# Mutations in a minibinder against the antitoxin RelB

The target is the addiction module antitoxin RelB from Bacteroidota.

Target sequence: MDTTEKRNHARELIGKLDDEFFTAIYTLMESHVRQVEDRVLGYTAGGDPVKVGEFLAQADEQVQRAKAGEGLSVDELRKRSDAWLERTR

Starting binder sequence: MIEEILEEIRETLLEILEIAKKYGDPEVVDIVMKRVEKFPKDNPNAFLELVLTVMSFMANDENMREIQHIDPELYEKVIKMQKLVDELLEELES

A model of the two together, with the target as the first chain:
């Protein structure tokens, strides 16, 4: 069974667990996800840390804006590209 | 052609991220790679916004001035990405 099939099956299994066993599994899952999302992915231009969870939320929002046909203008993208180039000098 | 430039940017970004696993947490890098792989391809402006976001984090974390000496392959791919981004912007501006 590949990972996708396991994930789909897990969604069904969750509904079959008694409350005590479910709570143990939930605590393990939440702890691991929290640990990963609390890791620092990188830093802003101002030196502030960016956590993995913050990036994921931003990326998911960007996906929704892209599906709606939204996005930055070419001029704004050029400004961001120029700022990035200055930081890599 | 815009579609070809976009695909090359996507491939180059994934290559940069794969190399970055040597310097960071591979699990974290893999999460970023999966978001890049799944990002919609039919909005060039939105995709370029994501690319610049990821590259901005990489530049802050890696100290680009040292990368040229420590990892010439990574440095070359970052330089390639700079050129590809400029090519895409030129196509979008035309």
């Amino acid at each position: 069974m590949d990972t996708t099939e396991k994930r789909n099956h897990a969604r069904e299994l969750i509904g079959k667990l008694d409350d005590e066993f479910f709570t143990a599994i939930y605590t393990l899952m939440e702890s691991h996800v929290r640990q990963v999302e609390d890791r620092v992915l990188g830093y802003t231009a101002g030196g502030d840390p960016v956590k993995v969870g913050e990036f994921l939320a931003q990326a998911d929002e960007q996906v929704q804006r892209a599906k709606a046909g939204e996005g930055l203008s070419v001029d704004e993208l050029r400004k961001r590209s120029d700022a990035w180039l200055e930081r890599t000098r | 052609m815009i579609e070809e430039i976009l695909e090359e940017i996507r491939e180059t970004l994934l290559e940069i991220l794969e190399i970055a696993k040597k310097y960071g947490d591979p699990e974290v890098v893999d999460i970023v790679m999966k978001r890049v792989e799944k990002f919609p391809k039919d909005n060039p402006n939105a995709f370029l916004e994501l690319v610049l976001t990821v590259m901005s984090f990489m530049a802050n974390d890696e100290n680009m001035r040292e990368i040229q000496h420590i990892d010439p392959e990574l440095y070359e791919k970052v330089i390639k990405m700079q050129k590809l981004v400029d090519e895409l912007l030129e196509e979008l501006e035309s």

Every structure and binding outcome described here is a computational prediction, not a measurement.

1. What does E49L do to the starting binder, the first template? It is predicted to impair binding, so the template, the best design so far, stays. In helix 3, binder E49 forms salt bridges with target R65 and R80 and a hydrogen bond to Q62. Leucine touches target Q62, L72 and R80 but cannot make these polar bonds, which probably explains the setback.

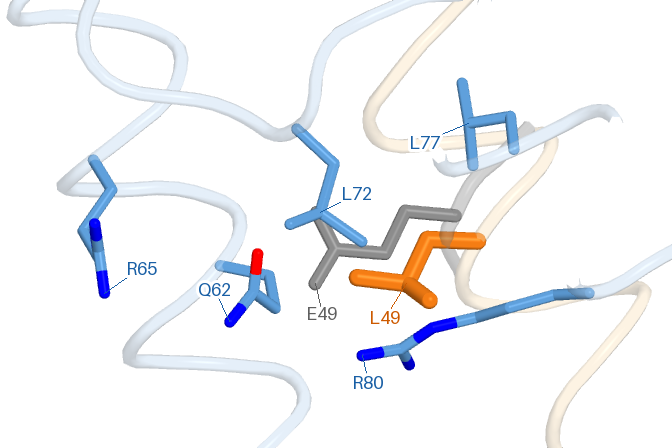
E49L near target Q62, R65, L72 and R80, with the old side chain gray, the new one orange and target residues blue. These views use one predicted model apiece and draw its polar contacts as dashes; the text counts only contacts that most of the models share.

2. How does the pair E49L+L89F fare? Predicted binding is greatly reduced, and the binder cannot be placed reliably on the target. In the template, L89 of helix 5 rests against target L77 and R78. A bulkier ring may fit poorly there and compound the loss of binder E49, although L89F is never tried alone.

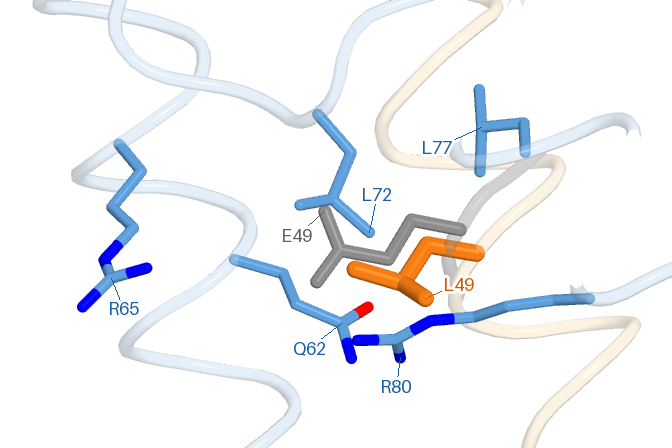
The E49L mutation of this pair, with target Q62, R65, L72 and R80.

3. What follows from P40L+L50Y? The pair is predicted to be strongly deleterious, leaving no dependable model of the complex. Binder P40, in a loop, originally touches target V63, while binder L50 in helix 3 meets target F55. Losing proline's rigidity or burying a tyrosine hydroxyl could each be costly, and this round cannot separate them.

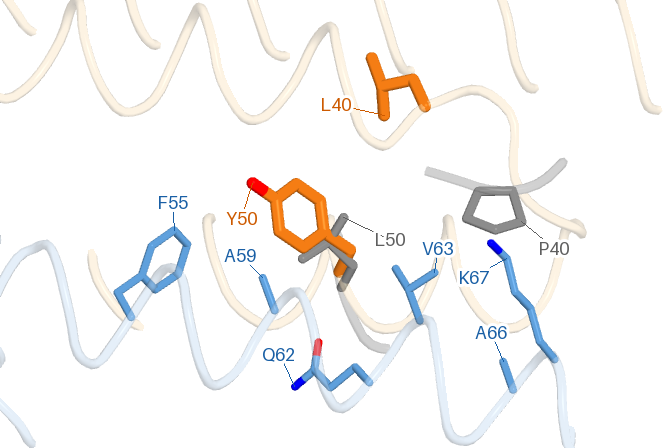
P40L+L50Y, with target F55, A59, V63 and A66 among the residues drawn.

4. What is the effect of M55K in helix 3? It is predicted to impair binding severely. Binder M55 lies against target W84, and with lysine the binder's position becomes uncertain. The likely reason is that a charged group is a poor substitute for a nonpolar side chain covering this indole ring.

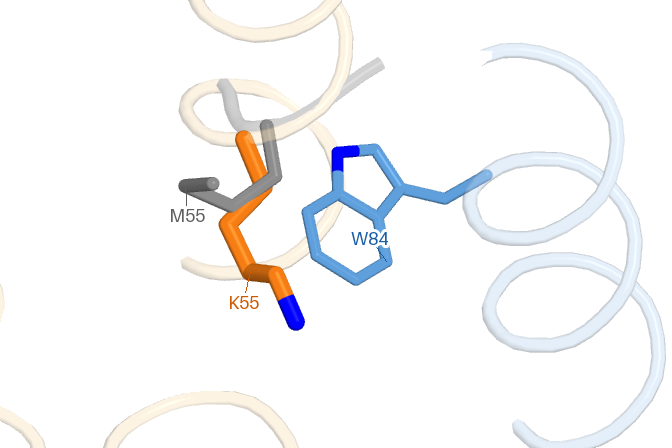
M55K beside target W84.

5. And V54I, one position earlier? Predicted binding is improved, and V54I enters the template. Both valine and isoleucine contact target F55, but the extra carbon plausibly fills the space beside the ring better. Elsewhere, binder A59 gains a backbone hydrogen bond to target W84, while binder R35 loses touch with target A59.

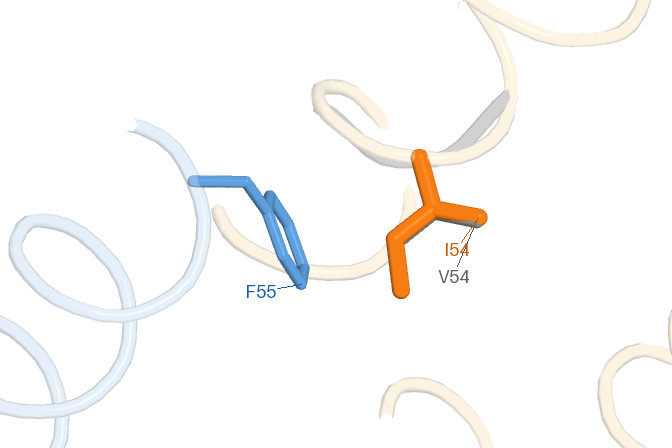
V54I beside target F55.

6. How does the new template respond to L48D? Predicted binding falls sharply, and no trustworthy bound arrangement emerges. Binder L48 in helix 3 makes a hydrophobic contact with target L77. Aspartate is shorter and charged, so it probably gives up that contact and is costly to bury as well.

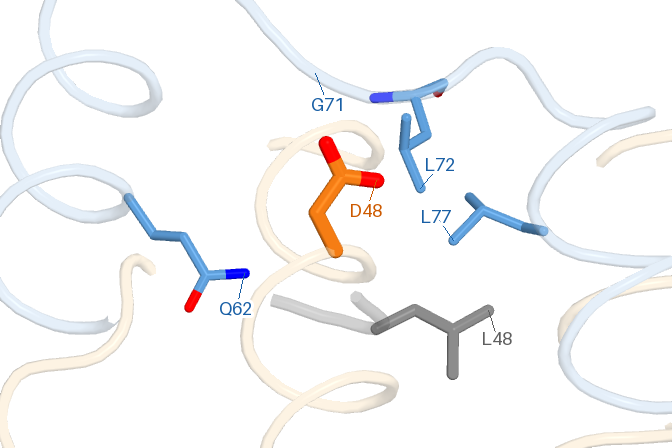
L48D laid onto the template's pose, with target Q62, G71, L72 and L77.

7. What happens with V28E in helix 2? It is predicted to be highly deleterious. Binder V28 sits against target R39 and V52; glutamate keeps the V52 contact and forms a salt bridge with R39. However, binder D25 and P40 stop packing against target R39 and V63, respectively, and binder N43 loses its hydrogen bond to the target A66 backbone. Despite some gains elsewhere, adding another acid beside binder D25 and E27 seems to disturb the overall fit.

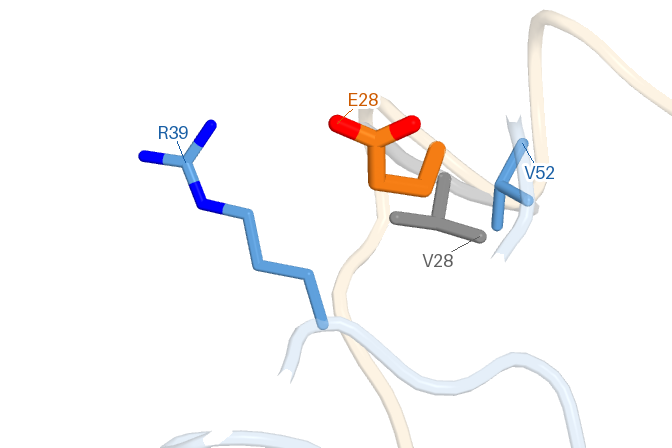
V28E with target R39 and V52, the old binder laid onto the new pose.

8. Does F57L alter the prediction? Yes, it is predicted to improve binding, and it joins V54I in the template. Binder F57 contacts target L41 and V50, and leucine keeps these while also reaching G42 and Y43. The smaller, branched side chain may settle against the target's strands more easily than a rigid ring.

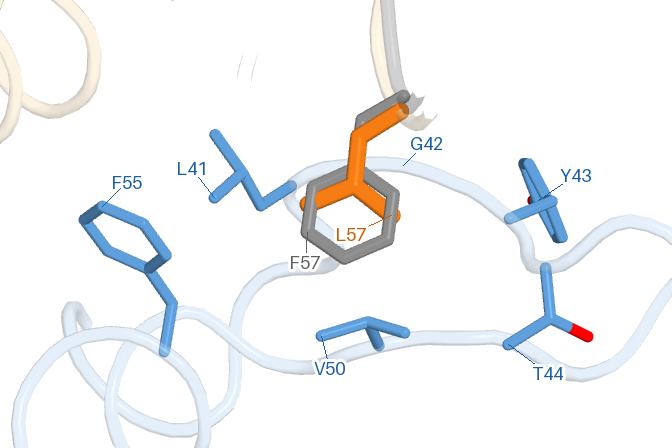
F57L with target L41, G42, Y43 and V50.

9. What comes of the loop mutation N43H? It is predicted to be neutral and is not kept. Binder N43 hydrogen-bonds to the backbone of target A66 and E70, whereas histidine simply leans on A66 and K67. Binder F39 and A46 also lose contact with target A66, but a new hydrogen bond from binder R35 to the target L56 backbone may partly compensate.

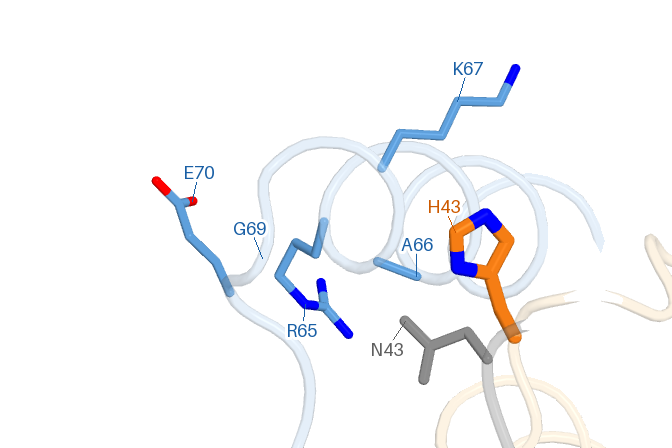
N43H with target A66, K67 and E70.

10. How does M55I compare with the template? Predicted binding is essentially unchanged, so methionine stays. Isoleucine preserves the contact with target W84, although binder L52 loses its own contact with that ring. Taken with round 4, this suggests that nonpolar character matters more than exact shape at binder position 55.

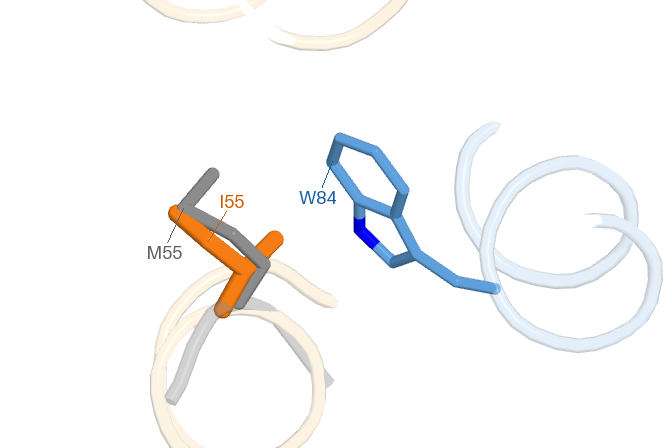
M55I beside target W84.

11. What does D86E do in helix 5? It is predicted to be neutral, and the template keeps D86. Either acid forms a salt bridge with target R78, whose long, flexible side chain can presumably adjust to the extra methylene.

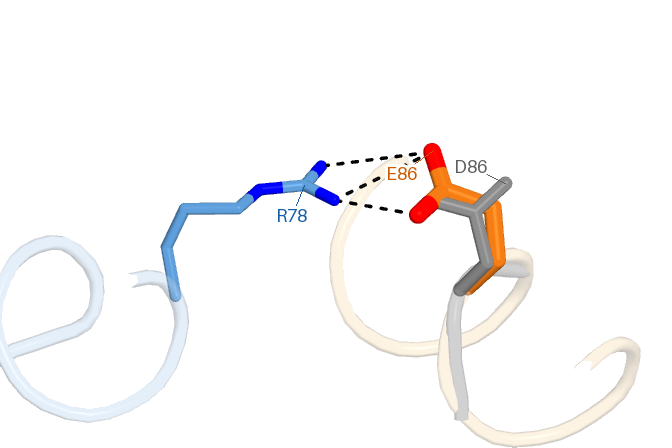
D86E beside target R78.

12. What is the result of A59P, late in helix 3? Predicted binding stays about the same, and alanine is retained. Binder A59 only grazes target W84 and T88, and proline has no consistent partner. Binder V28, I31 and R35 gain contacts as F39 and N43 lose some, shifts that may cancel out.

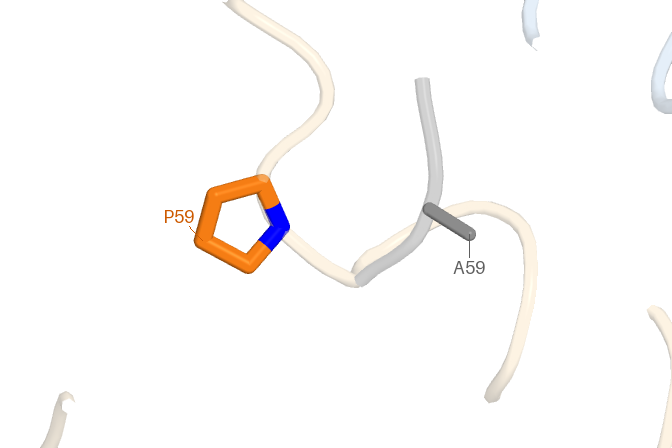
A59P, with the old binder laid onto the new pose and no target residue near enough to draw.

13. Back in the loop, how does N43S fare? It is predicted to be neutral and is set aside. The short serine lacks asparagine's hydrogen bonds to the target A66 and E70 backbone and hardly reaches A66. As with histidine, binder R35 gains a hydrogen bond to the target L56 backbone. Both variants suggest that the bonds made by binder N43 are dispensable.

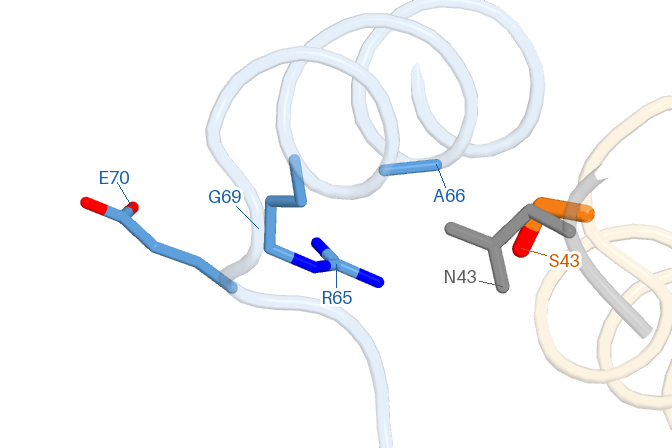
N43S with target R65, A66, G69 and E70.

14. What does L50F+N60D bring? The pair is predicted to be beneficial, and both mutations enter the template. Binder F50 keeps leucine's contact with target F55 and adds target A59. Where binder N60 only brushes target R87, D60 forms a salt bridge with it and lies against T44 and A45. Binder D61 also gains a hydrogen bond to the target Y43 backbone. Fuller packing and charge pairing could both contribute, but neither mutation is tested alone.

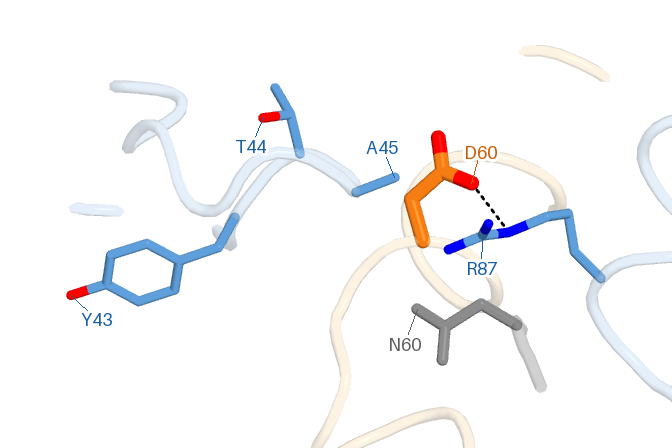
N60D with target Y43, T44, A45 and R87, the old binder laid onto the new pose.

15. Does E90V in helix 5 make a difference? Predicted binding is unchanged, and the template stands. Glutamate and valine alike make only glancing contact with target R78, so this position probably contributes little to the interface.

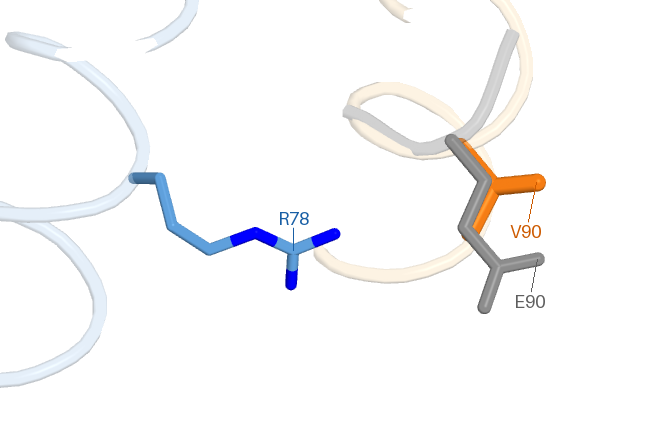
E90V near target R78.

16. What happens with A46K in helix 3? It is predicted to be neutral and is not adopted. Lysine keeps alanine's contact with target A66 and adds packing and a hydrogen bond with target Q62. Meanwhile, binder E49 loses its salt bridge to target R65 and binder F39 parts from target A66, so gains and losses appear to balance.

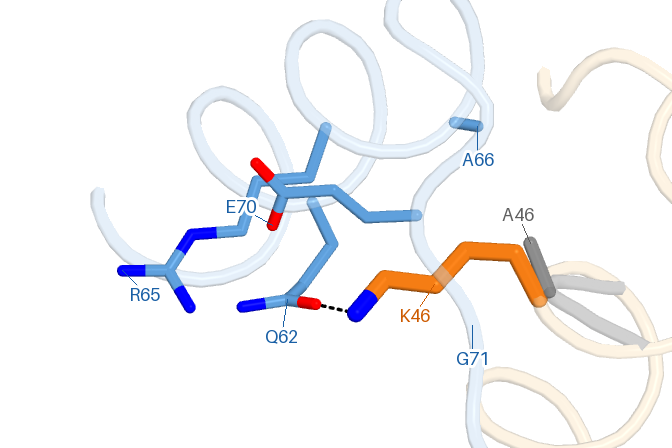
A46K with target Q62, R65 and A66.

The best design overall carries L50F+V54I+F57L+N60D. Its predicted binding is greatly improved over the start, and its interface is modelled with confidence.

Final binder sequence: MIEEILEEIRETLLEILEIAKKYGDPEVVDIVMKRVEKFPKDNPNAFLEFVLTIMSLMADDENMREIQHIDPELYEKVIKMQKLVDELLEELES

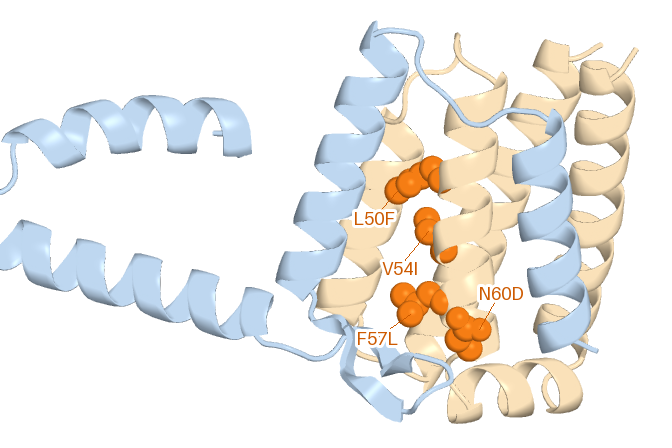
The whole final complex, with the target pale blue, the binder pale orange and the side chains of L50F+V54I+F57L+N60D as orange spheres.

The predictions favor a binder whose helix 3 presents well-fitted nonpolar side chains: F50 and I54 against target F55, L57 against the target strands around V50, L48 against target L77, and methionine or isoleucine at position 55 against target W84. In the model, binder V28, I31 and V32 in helix 2 and M81, V85 and L89 in helix 5 extend this hydrophobic surface.

Around it, the predictions favor acids facing the target's arginines: binder E49 with target R65 and R80, either acid at binder position 86 with target R78, and binder D60, introduced together with F50, with target R87. Binder D25 and E27 pair with target R39 but are never varied. Binder positions 43, 46, 59 and 90 tolerate the mutations tried, without predicted gain.

The predictions disfavor a charge in place of the nonpolar side chain at binder position 28, 48 or 55, even where a new salt bridge forms, and a leucine in place of E49. They also argue against the combinations E49L+L89F and P40L+L50Y.